Designing a minibinder against RecX

The target is the regulatory protein RecX from Beggiatoa: MLDAATYQQVKNNALDILSRREHSVVELQHKLLLRGYLYALVEQVVNELQAQDLLSDSRFCESFIRSRINKGYGWLHIQQALKMRGVQQQTIMACELLQDVDWFNLAKQVRMKRFGKKQPATLPERAKQMRFLQYRGFSHEQIRGALDNLE

The starting design is a minibinder of 92 residues: KKKKEELKKKLKKLKKLGKEAYELYKELEELPVPKKHKNIKNKLLDKIEDFLWDILFQLENPEVIDDEDVIELQKEFAEFVKEYEELKKLNK

Predicted complex (target, then binder):
């Protein structure tokens, strides 16, 4: 390999990145490649860290779901965001089952935080609130629940 | 249609934000900092990366974003610029 960086240097940088939070495999690879490390070295380091359970898409997925719930995102957004970060569909589904999230209640809380407790008084206002909840990634059923059961 | 023209404007703003955020990320990554400020630099890098992922998500799902959402993203980016400038002052 022609990269001046050593394996140990790549590994030390990877461990430093992971020490701050969980990462997906794809996230860590991108960060290391952006620092100019050779792809073959990055792949070898990532493989070792996975084998040592220091890097895990499952742990990243669980942490990511919690973080996005706290920011007020629904499952449709979270699922797509996890896919974009390279988490496999089967891992995403397993992580959702473990979290046991009340998505209907979350949709209600997110609506009230943005628009207040009062029901929308007009059809245009109702449409605006539905669009916002869709933007946040809630399902049609969750959106209806949030707008039809506002008390 | 006017709805299509509004969407083009939102996409243009999102693309501009993404480009600016990516440039800031690269500048920040190259910024030398003492070890005591490494944590501040790393936290800011993580924030900008999350922001870049959010921009990519919105560019792939543009039909539901409204002007208020774009303004919130613009404000978030402005905070990153402030944090970056503050970090530069700590290093001289």
């Amino acid at each position: 390999m022609l990269d001046a960086a050593t394996y140990q240097q790549v590994k030390n940088n990877a461990l430093d990145i992971l020490s701050r939070r969980e990462h997906s495999v794809v996230e860590l690879q991108h960060k290391l490649l952006l620092r100019g490390y050779l792809y073959a070295l990055v792949e070898q380091v990532v493989n070792e860290l996975q084998a040592q359970d220091l890097l895990s898409d499952s742990r990243f997925c669980e942490s990511f779901i919690r973080s996005r719930i706290n920011k007020g995102y629904g499952w449709l957004h979270i699922q797509q965001a996890l896919k974009m970060r390279g988490v496999q569909q089967q891992t995403i589904m397993a992580c959702e089952l473990l979290q046991d999230v009340d998505w209907f209640n979350l949709a209600k809380q997110v609506r009230m935080k943005r628009f207040g407790k009062k029901q929308p008084a007009t059809l245009p206002e109702r449409a605006k609130q539905m669009r916002f909840l869709q933007y946040r990634g809630f399902s049609h059923e969750q959106i209806r629940g949030a707008l039809d059961n506002l008390e | 249609k006017k709805k299509k023209e509004e969407l083009k404007k939102k996409l243009k703003k999102l693309k501009k934000l993404g480009k600016e955020a990516y440039e800031l990320y690269k500048e920040l990554e190259e910024l030398p900092v003492p070890k005591k400020h490494k944590n501040i630099k790393n936290k800011l890098l993580d924030k900008i990366e999350d922001f870049l992922w959010d921009i990519l998500f919105q560019l792939e799902n543009p039909e539901v974003i409204d002007d208020e959402d774009v303004i919130e993203l613009q404000k978030e980016f402005a905070e990153f610029v402030k944090e970056y400038e503050e970090l530069k002052k700590l290093n001289k």

The site is mostly helical and rich in positive charge, with target R20, R21, K31, R35, R85 and R114 alongside the less polar L34, M84 and Y135. The binder's second helix makes most of the starting contacts, joined by the following loop and parts of the first and third helices. All structures and binding outcomes here are computed, not measured. Each round mutates the parent sequence, meaning the best binder so far, and is compared with it.

We begin with V to L at position 64, in the binder's loop, where valine rests against target Q134 and Y135. The predicted verdict is reduced binding. Leucine keeps only the Q134 contact, so its longer side chain may fit poorly against Y135 in this pose.

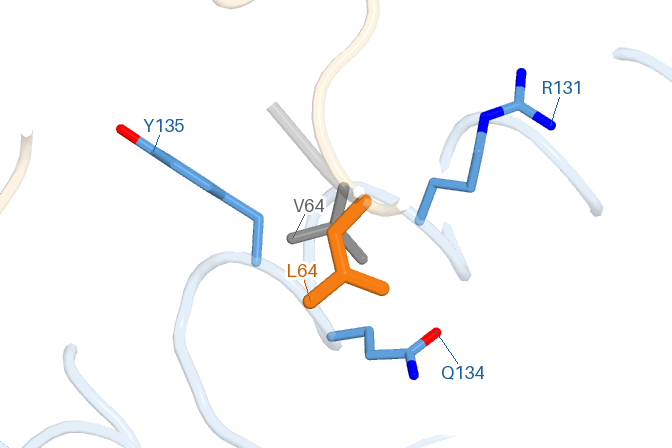
V to L at position 64 near target R131, Q134 and Y135, with the old side chain gray, the new one orange and target residues blue. Each close-up shows one of several predicted models, with close polar atoms joined by dashes; the text counts only contacts that most of the models share.

Next door is I to T at position 65, a loop residue with no stable target contact. Computed against the parent sequence, the outcome is negative for binding. No reliable pose emerges, so the contacts offer no explanation.

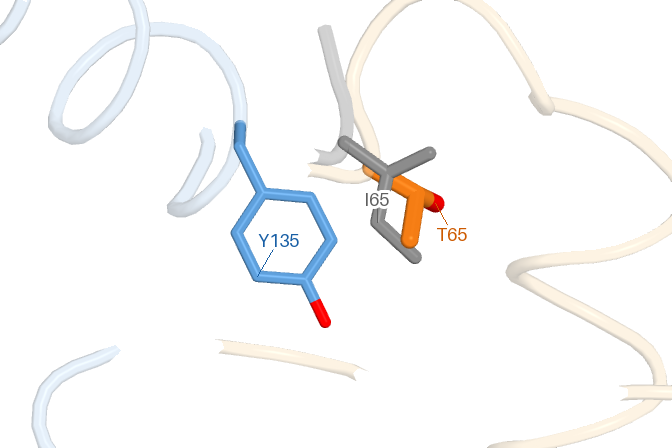
I to T at position 65, near target Y135.

The third round makes D to Q at position 50, where the second helix forms a salt bridge with target R85. Carrying this mutation, the binder is expected to attach far less firmly. The pose is again uncertain, but losing a negative charge opposite so many basic residues is a plausible cause.

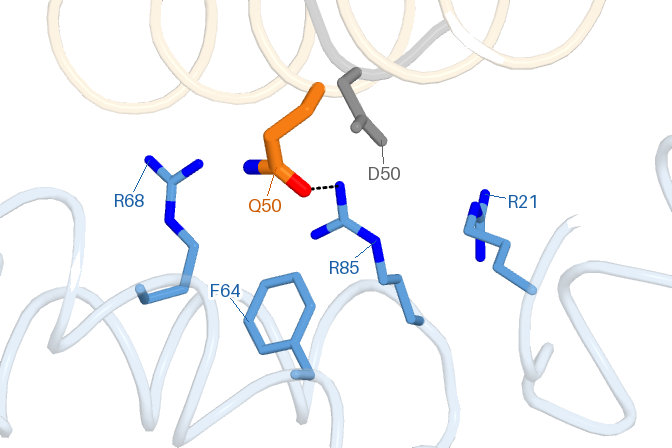
D to Q at position 50, with target R21, F64, R68 and R85.

Now take K to Y at position 38, a second-helix lysine that grazes target D16. The modelled verdict is roughly unchanged binding. Tyrosine finds no lasting partner, and binder D46 loses its salt bridge to target R20. Position 38 seems too peripheral to matter much.

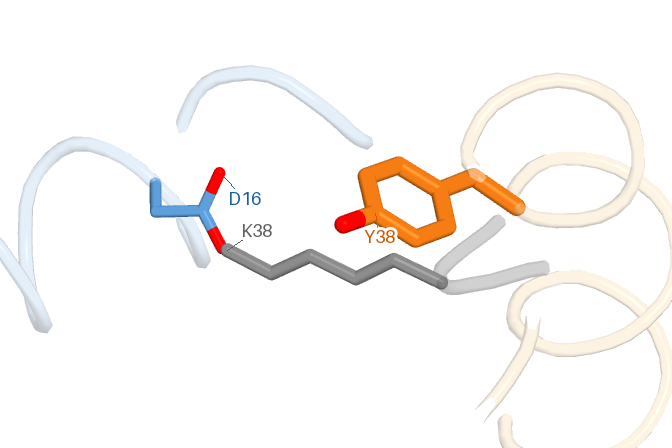
K to Y at position 38, near target D16.

Further along that helix comes E to V at position 49. Glutamate lies against target K31 and pairs with its charge. Set against the parent sequence, the computed outcome is positive for binding, and the valine is carried forward. It touches both target L34 and K31, whose long hydrocarbon stem can serve as a nonpolar surface. Binder D46 and D50 gain salt bridges to target R35 and R21, and binder Y25 gains a hydrogen bond to R35. The added packing and new pairings probably outweigh the losses, which include the bridge from binder D69 to target R114.

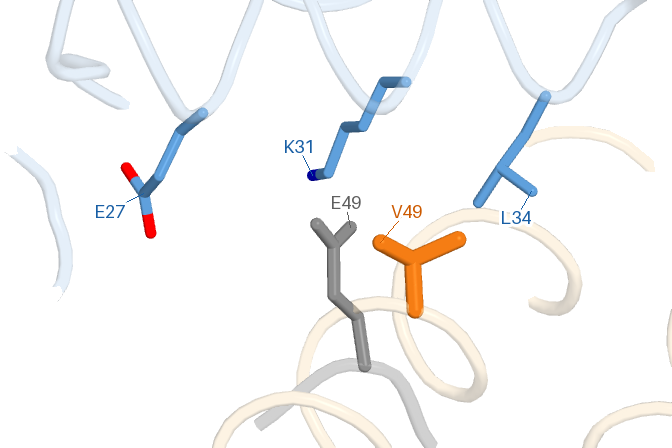
E to V at position 49, with target E27, K31 and L34.

Consider W to N at position 53, one helical turn on. The tryptophan lies against target V26, E27, H30, M84 and R85. With this mutation, the binder is predicted to hold less firmly. Asparagine only brushes M84, and binder L56 loses contact with that methionine too. A small polar group apparently cannot replace the broad ring, even though binder D69 gains a salt bridge to target R136.

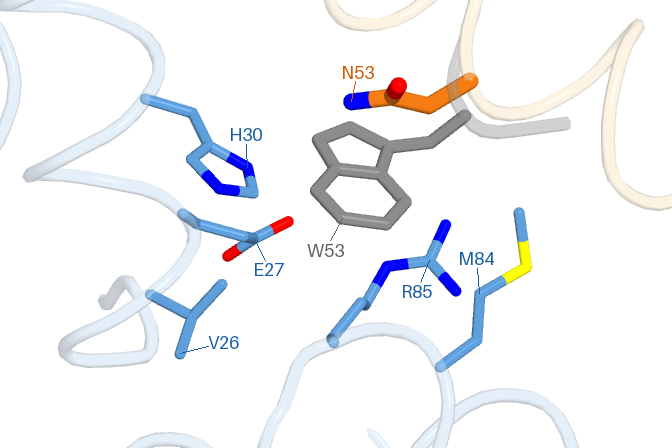
W to N at position 53, with target V26, E27, H30, M84 and R85.

Round seven returns to V to L at position 64, now in a parent sequence containing V49, where the loop valine touches only target Y135. The predicted verdict is improved binding, and the leucine is kept. This time it retains Y135. Binder L45 also settles against target R35, while Y25 gives up its hydrogen bond there. The change at position 49 may have adjusted the pose to suit leucine, a reminder that a mutation's effect can depend on its background.

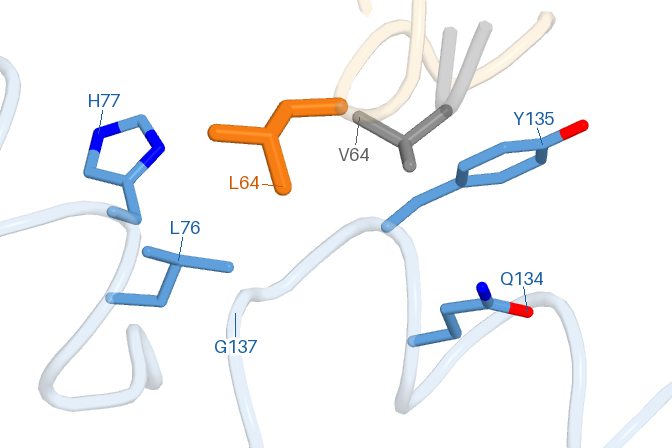
V to L at position 64, with the old binder overlaid on the new pose, near target H77, Q134 and Y135.

K to E at position 35 reverses a second-helix charge that has no regular target partner. The computed outcome is essentially flat for binding, and the parent sequence stays. Glutamate finds no partner either, and binder L45 slips off target R35. Negative charge probably does little unless it reaches a basic residue.

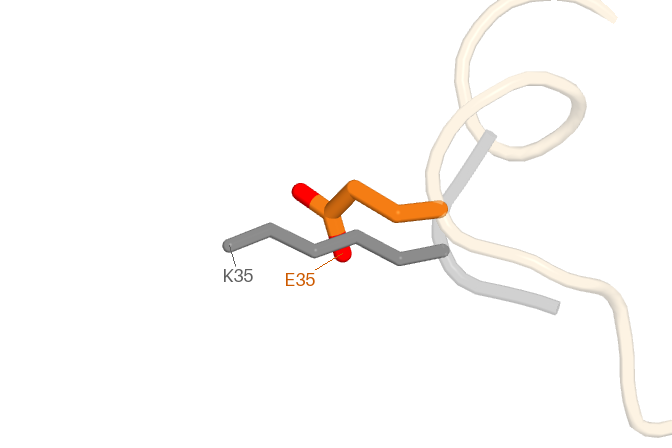
K to E at position 35, with no target residue close enough to draw.

We turn to F to Y at position 57, where the second helix sets a ring against target H77, Q80, A81 and M84. Carrying tyrosine, the binder is expected to attach less firmly. The ring keeps those neighbors and adds a hydrogen bond to H77, while binder L64 reaches target Q134. The contacts do not explain the decline, though the hydroxyl may shed water at a cost the new bond cannot repay.

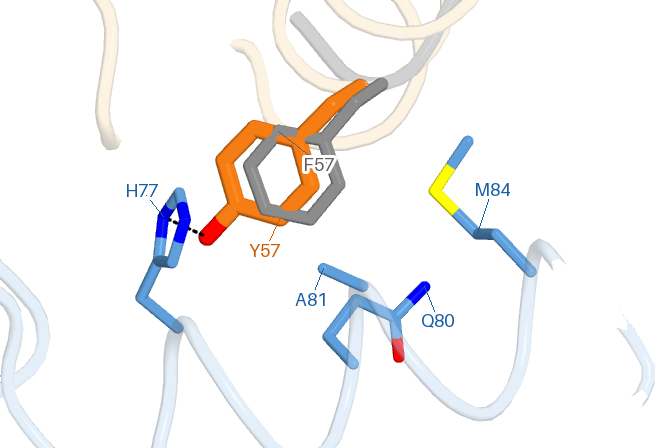
F to Y at position 57, with target H77, Q80, A81 and M84.

In the first helix, Y to A at position 25 removes a ring that leans on target L34. The modelled verdict is greatly reduced binding. Alanine scarcely reaches L34, although binder L45 now touches it. The ring likely covers this nonpolar patch and may also brace the binder's own helices.

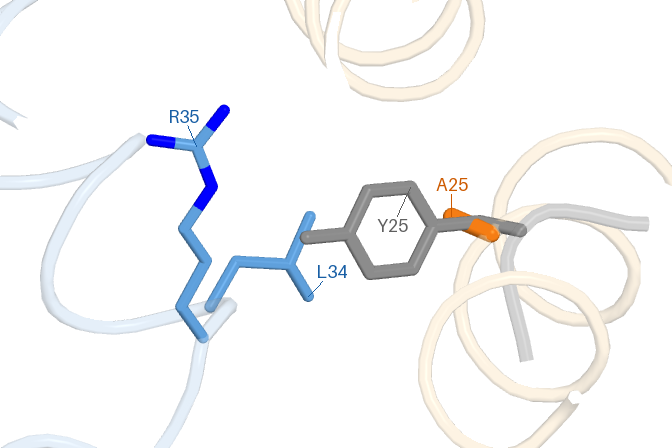
Y to A at position 25, with target L34 and R35.

Round eleven combines N to G at position 42 with F to Y at position 57. Both sit in the second helix, the asparagine skimming target D16, R20 and R35, and the phenylalanine meeting target H77, Q80, A81 and M84. Against the parent sequence, the computed outcome is strongly negative for binding. The pose moves, with glycine only grazing R20 and tyrosine losing A81. Binder K43 leaves R20, and L45 and D46 leave R35, though new contacts form elsewhere. Glycine may loosen the helix and compound the cost of tyrosine, but it is not tested alone.

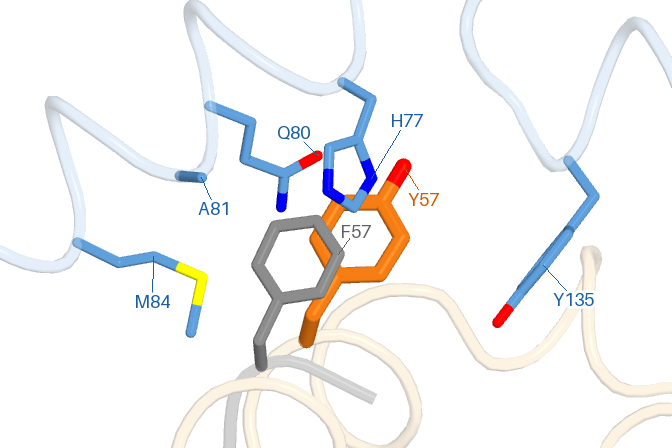
F to Y at position 57, with target H77, Q80, A81, M84 and Y135.

Next is K to R at position 3, a first-helix residue without a consistent target contact. With this mutation, the binder is predicted to attach about as firmly, so the parent sequence stands. Arginine approaches the like charge of target R131, and binder D69 gains a hydrogen bond to target Y73. These effects may be small or may cancel.

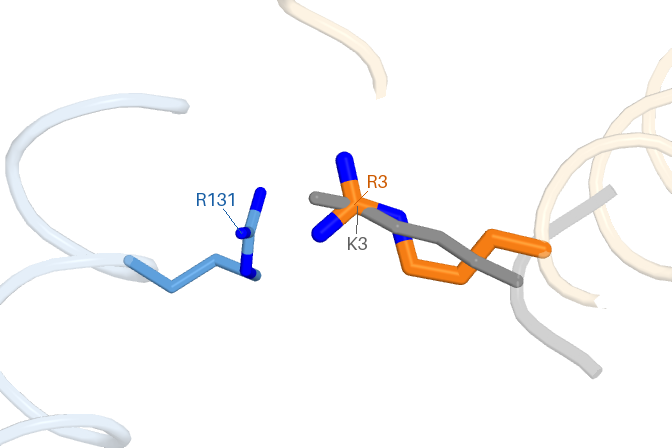
K to R at position 3, near target R131.

Round thirteen pairs K to R at position 3 with K to R at position 43. The first lysine has no settled partner, while the other, in the second helix, lies along target R20. The predicted verdict is improved binding, and both mutations are carried forward. Binder R3, still near target R131, now forms a hydrogen bond to target Y135, and binder R43 lies against R20. The flat guanidinium groups of arginines can stack despite their like charges, which may help here. Since R3 alone changes little, R43 probably contributes, either by itself or together with R3.

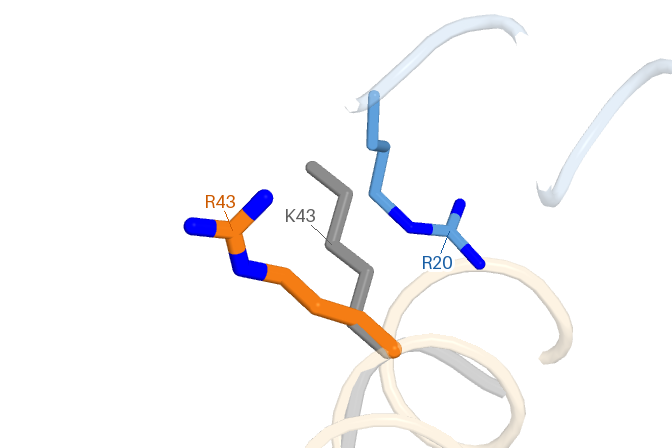
K to R at position 43, beside target R20.

Now F to Y at position 57 is joined by I to V at position 65. The phenylalanine sits on target H77, Q80, A81 and M84, and the loop isoleucine just reaches target Y135. The computed outcome is strongly negative for binding relative to the parent sequence. Tyrosine keeps the ring contacts and bonds to H77, and valine still grazes Y135, but binder L45 loses target R35 and binder E68 loses its salt bridge to target R114. The mutations' shares cannot be separated, though every design with Y57 has fared worse than its parent.

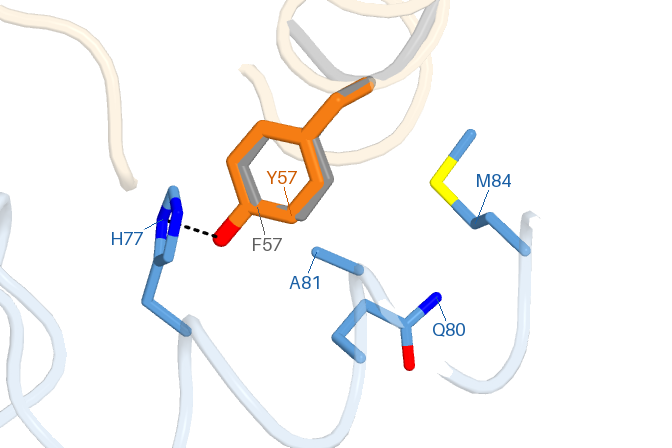
F to Y at position 57, beside target H77, Q80, A81 and M84.

Another pair is E to W at position 60, in the second helix against target M84, and D to Y at position 66, in the loop against target Y135. Carrying both, the binder is expected to attach less firmly. The new rings keep those contacts, and Y66 adds target F132. Removing acids near a basic surface may cost more than the extra packing gains, but neither mutation is isolated.

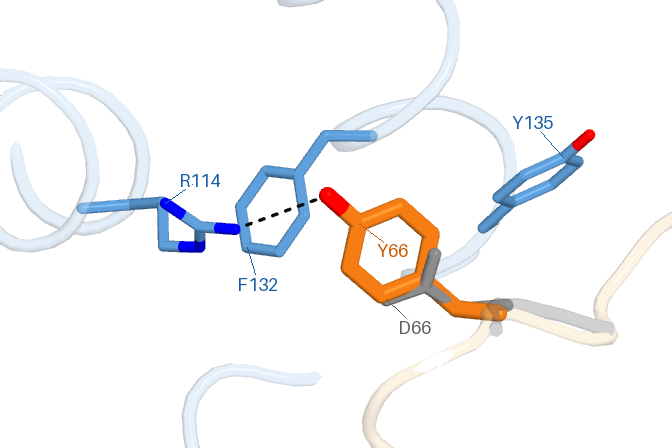
D to Y at position 66, with target R114, F132 and Y135.

The best design comes from round thirteen and carries R3, R43, V49 and L64. It is predicted to bind far better than the start, with a confidently modelled interface.

Its sequence is: KKRKEELKKKLKKLKKLGKEAYELYKELEELPVPKKHKNIKNRLLDKIVDFLWDILFQLENPELIDDEDVIELQKEFAEFVKEYEELKKLNK

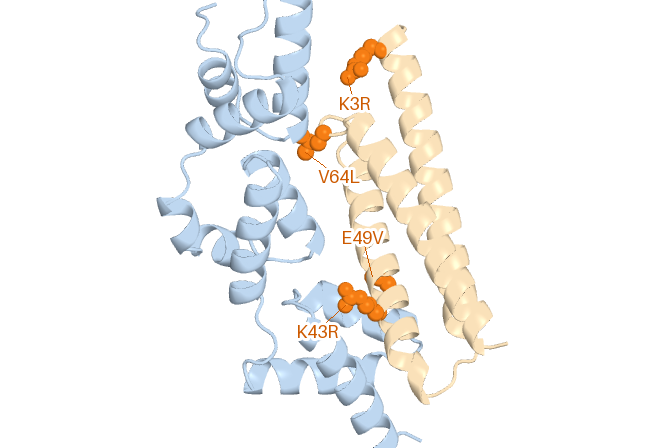
The final complex, with the target pale blue, the binder pale orange and side chains that differ from the start as orange spheres.

For this target, the predictions favor a nonpolar face bordered by acids. The binder's Y25 and V49 cover target L34, the broad W53 spans target V26, E27, H30, M84 and R85, and F57 meets target H77, Q80, A81 and M84. Around them, binder D46 pairs with target R20 and R35, D50 with R21 and K31, D54 with R68 and R85, and E68 with R114. Of these acids, only D50 is tested directly. Leucine at binder position 64 is favored once V49 is present, and arginines at 3 and 43 are favored together, while the changes tried at 35 and 38 matter little.

The predictions argue against shrinking binder Y25 or W53, neutralizing D50, adding a hydroxyl to F57, or putting threonine at 65. Glycine at 42, valine at 65 and aromatic rings at 60 and 66 also call for caution, though they appear only in combinations.